# Reading a nanobody interface on a LuxR-type helix-turn-helix protein

The surface this nanobody covered was mostly helical, with a short loop and a mix of greasy and charged side chains. It belonged to an HTH luxR-type domain-containing protein from Streptosporangiales.

Target sequence: MRVDDPTRMGLSKREAEVMELIATGHSNGEIAQRLFLSEKTVKNHVNRIYAKLGVESRDTAIGRWLGTTRSDDA

Starting nanobody: EVQLVESGGGLVQPGGSLRLSCAASGVTSSDYLMGWFRQAPGKGREFVATHVTSGGEERTNYADSVKGRFTISRDNAGNSVYLQMNSLRAEDTAVYYCLFGLIRGGILLPEYAYWGQGTQVTVSS

Modelled complex:
């Protein structure tokens, strides 16, 4: 799996940035600070991420995202 | 290369407790995620808990289904993560997998992510 694929699971580049921060335990407010966005904008990205991942909660989003992470080592 | 060894699984009655351990070897960085996922037969792999150390800060995250019952902790000296599971229920029955991932800039690097082989937890009366 290539590490620089911005369309992982159908997410845009910005959506992937947001999802990675969610997966590493950042709150929406912390994500907003880090990406220089409003918290409302972050919430909108989160909702789009959920729709694209086919999930309805943060827990299942984290599970779907991290569950696809793997080493190519056999 | 990171290698992970899970332990602590077993058979327990409802309301009981277990403590899972995951020891990581080959770790060369202080910024990483360790965590637990579980998979019951016929279901997808489900997030349980994560512990992230990045930039001197620690962050924990829990699935709603386990909040208040499970506690994740980390032994910084030994690069081990633990999952204390209290008030166990039949629906907690699953194979529990440890995950390790390197963190850079607040982001998990997928090419440095590793899964353990899993440890079985069975909650049955």
């Amino acid at each position: 799996m290539r590490v620089d694929d911005p369309t992982r699971m159908g997410l845009s580049k910005r959506e992937a940035e947001v999802m990675e921060l969610i997966a590493t335990g950042h709150s929406n407010g912390e994500i907003a600070q880090r990406l220089f966005l409003s918290e409302k904008t972050v919430k909108n990205h989160v909702n789009r991420i959920y729709a694209k991942l086919g999930v309805e909660s943060r827990d299942t989003a984290i599970g779907r995202w991290l569950g696809t992470t793997r080493s190519d080592d056999a | 290369e990171v290698q992970l060894v899970e332990s602590g699984g077993g058979l327990v009655q409802p309301g009981g407790s277990l403590r899972l351990s995951c020891a990581a070897s080959g770790v060369t960085s202080s910024d990483y995620l360790m965590g637990w996922f579980r998979q019951a037969p016929g279901k997808g792999r489900e997030f349980v808990a994560t512990h992230v150390t990045s930039g001197g800060e620690e962050r924990t995250n829990y699935a709603d289904s386990v909040k208040g019952r499970f506690t994740i902790s980390r032994d910084n000296a030994g690069n081990s993560v633990y999952l204390q599971m209290n008030s166990l229920r039949a629906e907690d029955t699953a194979v529990y997998y440890c995950l390790f991932g390197l963190i850079r800039g607040g982001i998990l690097l997928p090419e440095y992510a590793y899964w353990g082989q899993g440890t079985q937890v069975t909650v049955s009366s």

Residues are numbered sequentially along each chain, not by an antibody scheme. At the start, binder residues F37, F47, L99 and W115 lay along the target helix running from D59 to G67, while CDR2 and CDR3 reached the target's E20 to R34 stretch.

Every structure and binding effect here was computed, not measured. A script chose the replacements and made each mutant from the best design so far, called the reference.

## 1. I107V and P110R

In CDR3, I107 rested against target E20, while P110 only grazed target R8 and the T69 to S71 tail. Together, I107V and P110R were predicted to tighten the binder's hold, and this mutant became the reference.

R110 hydrogen-bonded to target T68 and the backbone of T7 and W65, and lay against E20, W65 and T69. V107 hardly reached E20. Arginine's reach and hydrogen-bond donors plausibly helped, though neither replacement was tested alone.

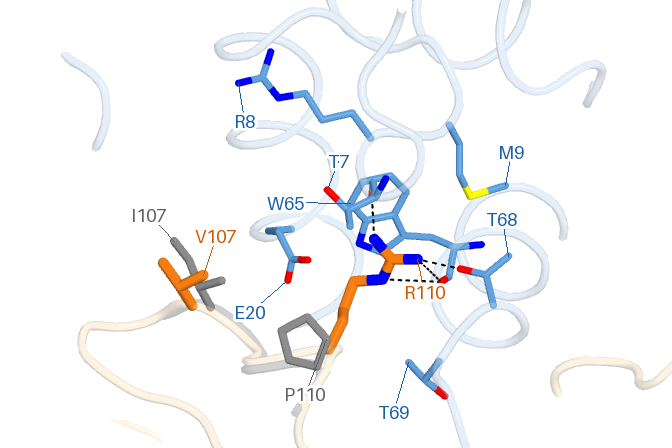
P110R and I107V near target T7, E20, W65, T68 and T69, with old side chains in gray, new ones in orange and target residues in blue. Here and below, any dashes link polar atoms that lie close in one sampled model; the discussion ignores those that don't recur across predictions.

## 2. R59S

R59S shortened a CDR2 arginine that lay over the target's G25 and H26, hydrogen-bonded to the G25 backbone and formed a salt bridge with E30, close to the like-charged R34. Binding was expected to decrease relative to the reference.

Serine just brushed target T24 and G25. Losing the salt bridge and loop contacts probably outweighed any relief from repulsion by R34.

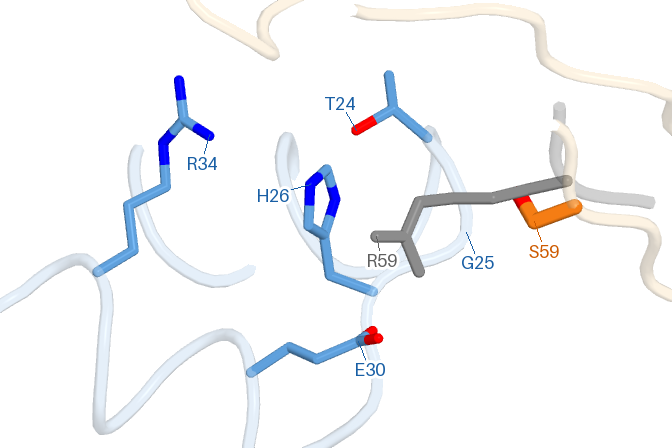
R59S beside target G25, H26, E30 and R34.

## 3. R59N

R59N put a neutral amide in place of the same arginine, with its links to target G25, H26 and E30. Predicted recognition of the target was poorer.

Asparagine kept contact with G25 but formed no hydrogen bond or salt bridge. Polarity alone seemed insufficient, pointing to a need for length, positive charge or both.

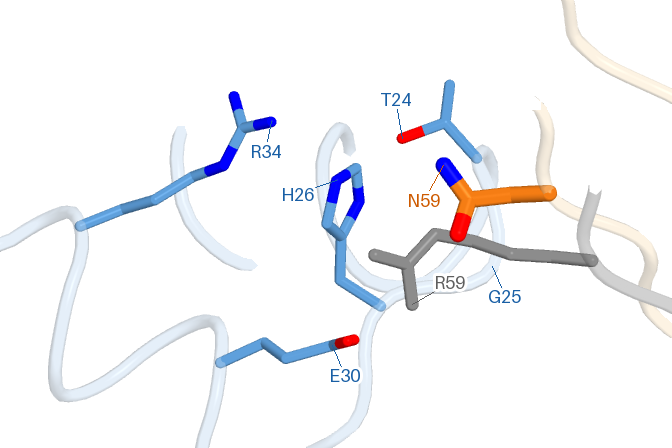
R59N beside target G25, H26, E30 and R34.

## 4. L33F and R110V

L33 in CDR1 lightly touched target A23 and L66, while R110 hydrogen-bonded to target T7, W65 and T68. Carrying L33F and R110V, the binder was impaired in predicted binding.

F33 settled against L66, and V110 kept only the contact with target T69. Valine's side chain cannot hydrogen-bond, which offered one explanation, but the phenylalanine could also have contributed.

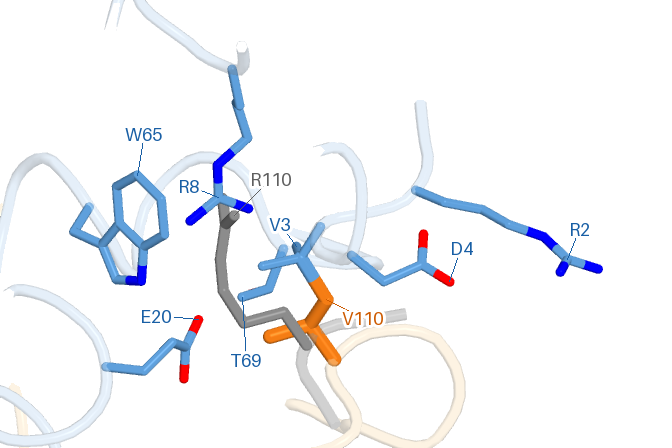
R110V with target R8, E20, W65 and T69.

## 5. V52T

V52 in CDR2 sat against target T24. Given V52T, the mutant was expected to surpass the reference, and it took over that role.

Threonine kept the contact and added a hydrogen bond to the T24 backbone. It has nearly valine's shape, with a hydroxyl replacing one methyl, so it probably suited this partly polar spot without disturbing the fit.

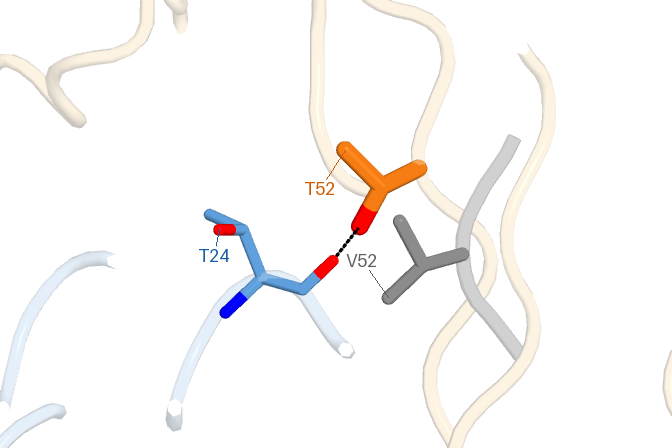
V52T next to target T24.

## 6. G101I

G101I added a branched side chain at a CDR3 position that had no steady contact with the target. The complex was predicted to form more readily, and this mutant became the reference.

I101 only skimmed target L66, too little to explain the gain by itself. However, binder L108 now nestled against target E20 and T24. Replacing a flexible glycine may have steadied CDR3 in a useful shape.

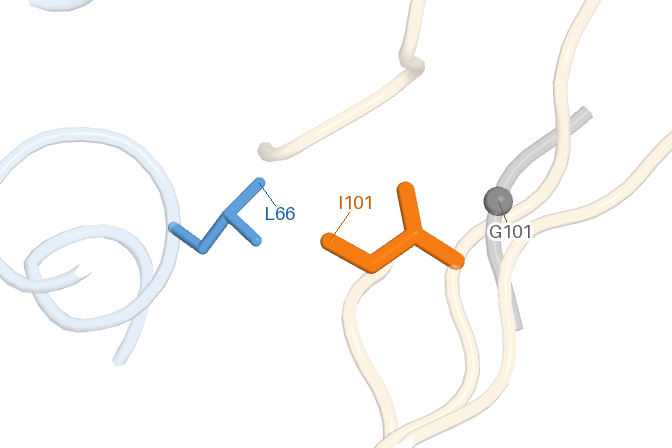
G101I near target L66.

## 7. L33P

In the new reference, binder L33 leaned on target L66. L33P left the predicted hold far looser.

The mutant could not be placed on the target with confidence, so there were no new contacts to read. Proline restricts the backbone and lacks an amide hydrogen, and it may have distorted the end of CDR1.

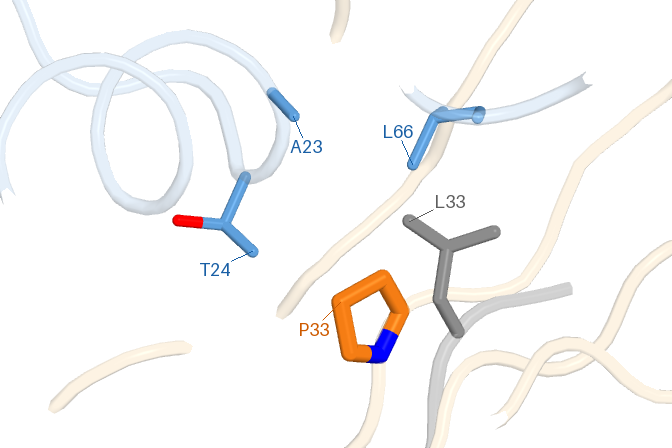
L33P with target A23, T24 and L66.

## 8. L33F and A113Y

L33F and A113Y enlarged the leucine on target L66 and a CDR3 alanine that grazed target T69. Binding was expected to fall below that of the reference.

F33 stayed on L66 and Y113 reached target M1. Meanwhile, binder L108 lost its backbone hydrogen bond to target E20, and R110 let go of target T7. Either ring might have nudged CDR3 out of place.

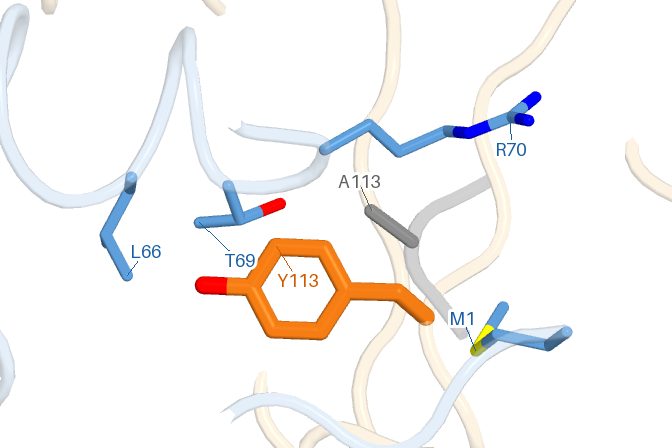
A113Y with target M1, L66, T69 and R70.

## 9. T52H and R59S

Binder T52 now touched target T24 without a steady hydrogen bond, and R59 hydrogen-bonded to target H26 and paired with E30. With T52H and R59S, modelled recognition was poorer.

H52 still met T24, but S59 gave up H26 and E30, and binder L33 slipped off target L66. R59S had already been unfavorable alone, so histidine's effect remained unclear.

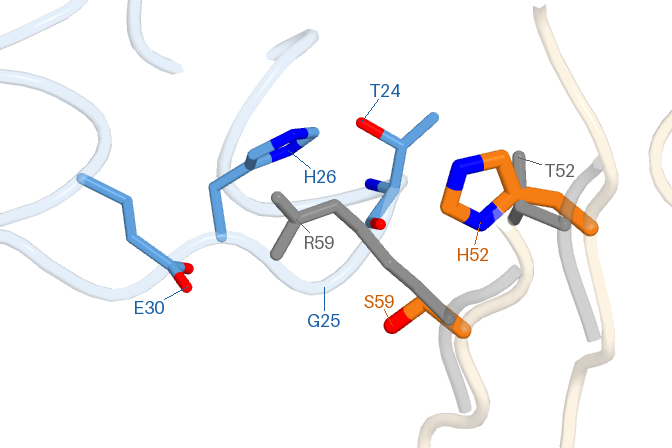
R59S and T52H beside target T24, G25, H26 and E30.

## 10. T52S and L108R

T52 and CDR3's L108 both contacted target T24, and L108 also lay against target E20, bonding to it through the backbone. Carrying T52S and L108R, the binder was predicted to bind less well.

S52 hydrogen-bonded to the T24 backbone, but R108 made only glancing contact with target D4 and E20, and binder R110 lost target T7. Losing leucine's snug fit was a plausible cause, although serine may have shared the blame.

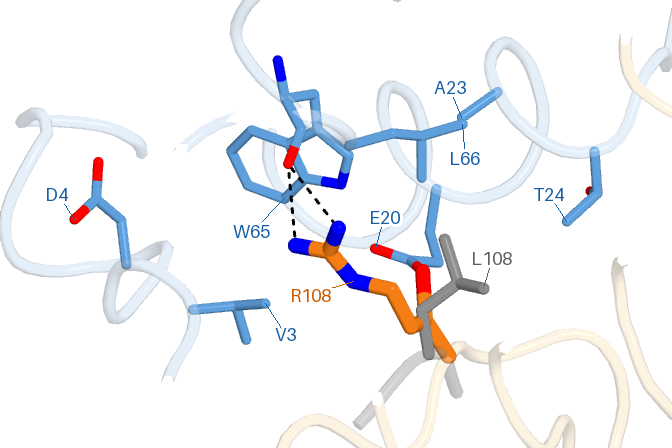
L108R with target D4, E20, A23 and T24.

## 11. L33F

This time L33F came alone, swapping the leucine against target L66 for an aromatic ring. The mutant was expected to fall far short of the reference.

F33 still contacted L66, and the contacts did not explain so large a drop. The ring may have been too bulky for the site. That also made L33F a suspect in mutants 4 and 8.

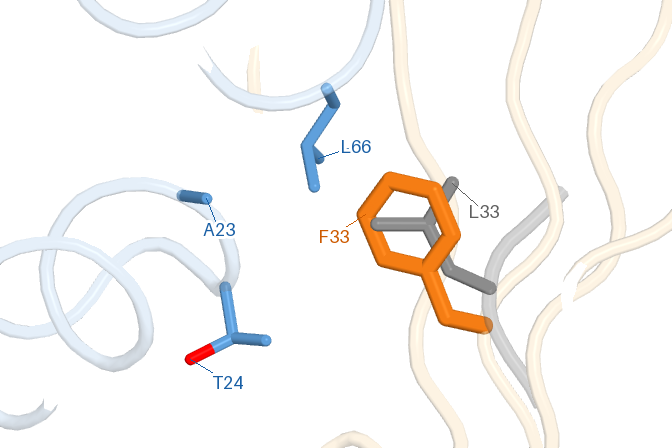
L33F with target A23, T24 and L66.

## 12. I101P and G106R

In CDR3, I101 skimmed target L66 and G106 skimmed target E20. Upon I101P and G106R, the complex was predicted to form much less readily.

Neither new residue held a steady target contact, and binder L108 lost both E20 and T24. Adding a proline or removing a glycine could each have reshaped the loop.

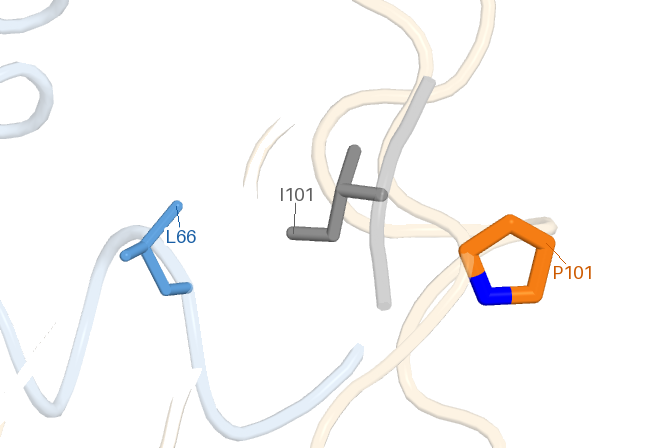
I101P near target L66.

## 13. R59G

R59G removed the side chain that engaged target H26 and E30. The predicted hold was looser than the reference's.

Glycine made no lasting contact with the target. As with serine and asparagine, the missing salt bridge was a likely cost.

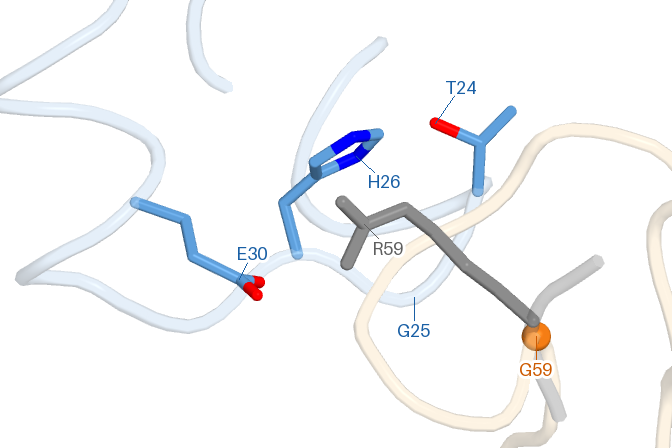
R59G beside target G25, H26 and E30.

## 14. T50Y

T50 in CDR2 was at the edge of contact with target A23 and L66. With T50Y, binding was expected to decrease.

Tyrosine lay against target A23, I62 and L66 and hydrogen-bonded to the A23 backbone. Yet binder T52 lost target T24, R59 traded its hydrogen bond to H26 for one to G25, and N61 lost its bond to the target's I22 backbone. The ring seemed to gain its contacts at its neighbors' expense.

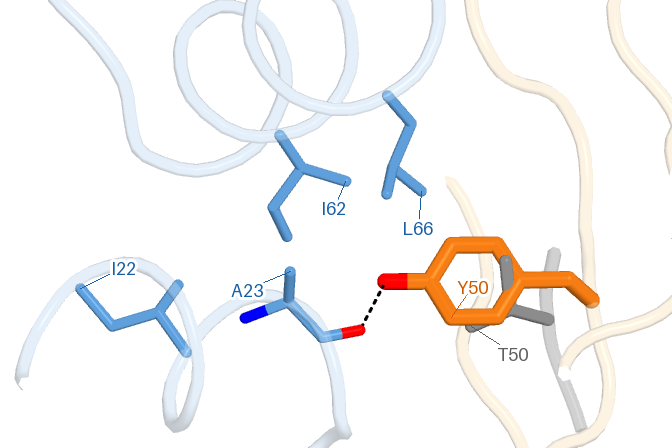
T50Y with target I22, A23, I62 and L66.

## 15. R59G and R110H

R59G and R110H replaced the arginines that formed salt bridges with target E30 and E20, respectively. R110 also bonded to the target backbone at T7, W65 and T69. Predicted recognition was far poorer.

The binder shifted on the target. G59 made no steady contact, while H110 met target R8 and W65 and hydrogen-bonded to E20. The drop exceeded that of R59G alone, suggesting that the shorter, mostly neutral histidine could not stand in for arginine.

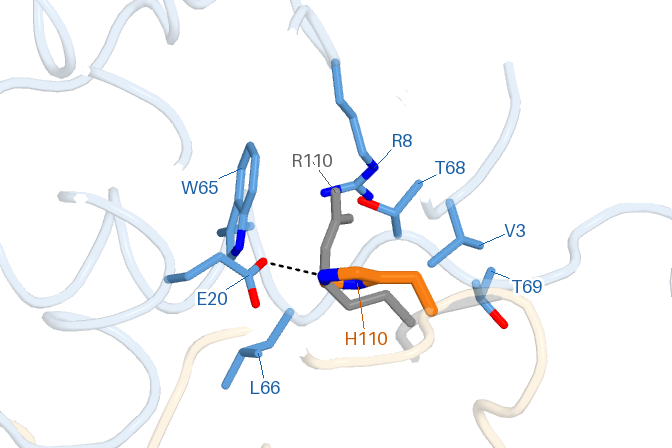
R110H with target R8, E20, W65 and T69.

## 16. I101M and R110Y

I101M changed the residue skimming target L66, and R110Y changed the arginine linking target T7, E20, W65 and T69. Carrying both, the binder was severely impaired in predicted binding.

M101 remained marginal. Y110 lay against target V3, R8, E20 and W65, hydrogen-bonding to the last two, but the salt bridge was gone and binder L33 left target L66. Lost charge, altered loop shape or both could have been responsible.

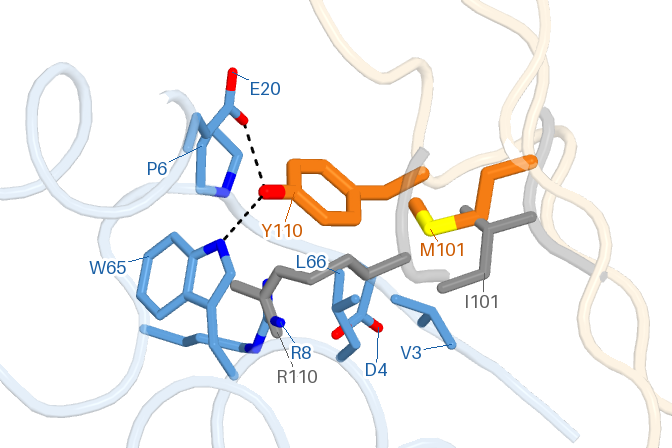
R110Y and I101M with target V3, R8, E20, W65 and L66.

## 17. V107R

V107R placed a positive charge at a CDR3 position that grazed target E20. The mutant was expected to roughly equal the reference, which stayed in place.

R107 also just grazed E20 and formed no salt bridge. A nearby opposite charge apparently offered little without the geometry to pair up.

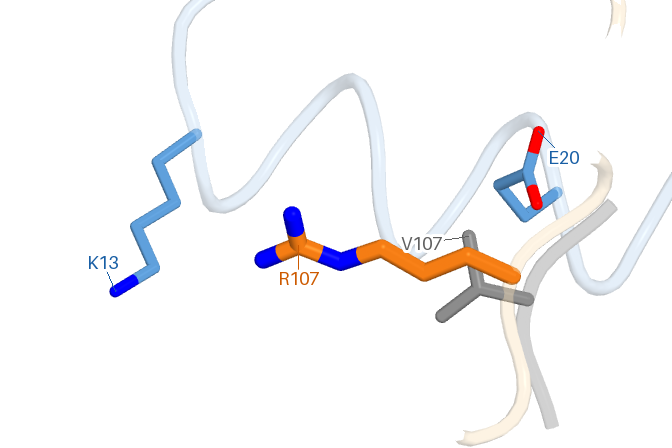
V107R near target K13 and E20.

## 18. R59K

R59K exchanged the arginine on target H26 and E30 for lysine. The complex was predicted to form about as readily, and the reference was retained.

Lysine gave up H26 and touched target G25, but preserved the salt bridge with E30. Set beside serine, asparagine and glycine, it suggested that a long, positive side chain mattered more than the bond to H26.

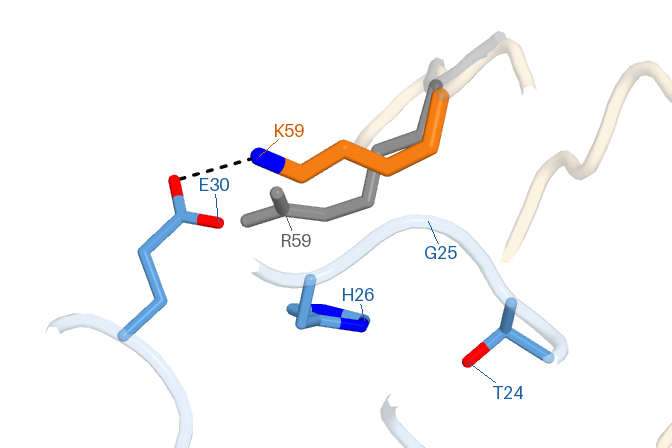
R59K beside target G25, H26 and E30.

## 19. L33K

L33K put a charged side chain in place of the leucine on target L66. It left the predicted hold far looser.

K33 kept L66 and hydrogen-bonded to the target's A23 backbone, but binder L108 lost its grip on target T24 and its bond to E20, and R110 lost its bond to target T7. A charge may have been costly in this greasy spot. Together with proline and phenylalanine, lysine suggested a site particular about both shape and chemistry.

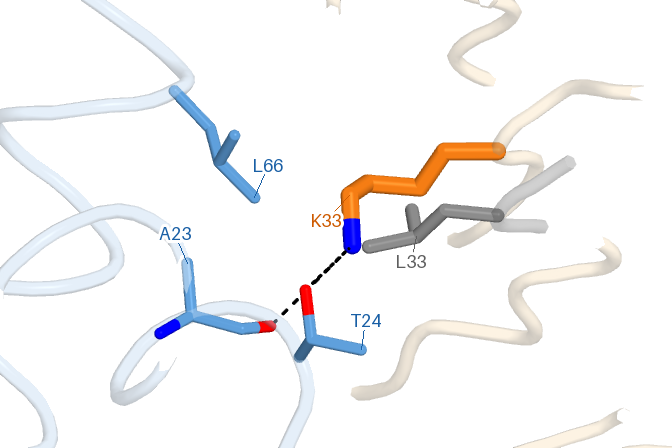
L33K with target A23, T24 and L66.

## What this target wants from a binder

The best design was mutant 6, which carried V52T, G101I, I107V and P110R. It had a confidently modelled interface and was predicted to bind far better than the starting nanobody.

Final sequence: EVQLVESGGGLVQPGGSLRLSCAASGVTSSDYLMGWFRQAPGKGREFVATHTTSGGEERTNYADSVKGRFTISRDNAGNSVYLQMNSLRAEDTAVYYCLFILIRGGVLLREYAYWGQGTQVTVSS

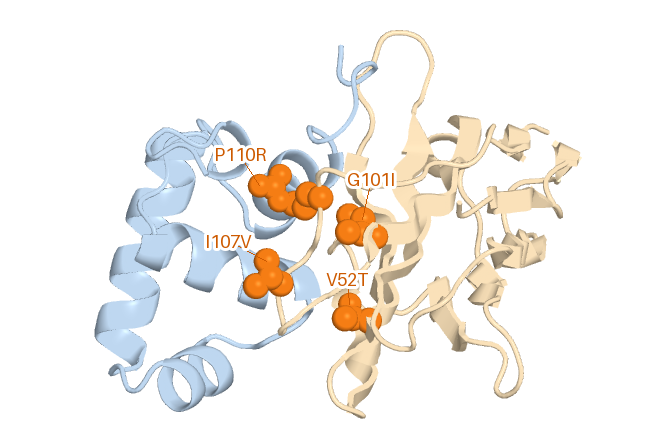
The final complex, with the target in pale blue, the binder in pale orange and side chains that differ from the start as orange spheres.

The predictions favor a hydrophobic face on the target's D59 to G67 helix, supplied by binder L33, F37, F47, L99 and W115. Of these, only L33 was varied, and leucine beat every alternative tried.

Around that face, they favor positive side chains that reach the target's glutamates: arginine or lysine at binder position 59 for E30, and arginine at 110 for E20 and the nearby backbone. They also favor threonine at 52 against target T24, leucine at 108 against target E20 and T24, and isoleucine at 101, probably to support CDR3. The evidence for 108 and 110 came only from paired replacements, while position 107 accepted either valine or arginine.

The predictions argue against proline, phenylalanine or lysine at binder position 33, tyrosine at 50, and short neutral residues at 59. Be wary, too, of any new contact that pulls L108 or R110 away from the target.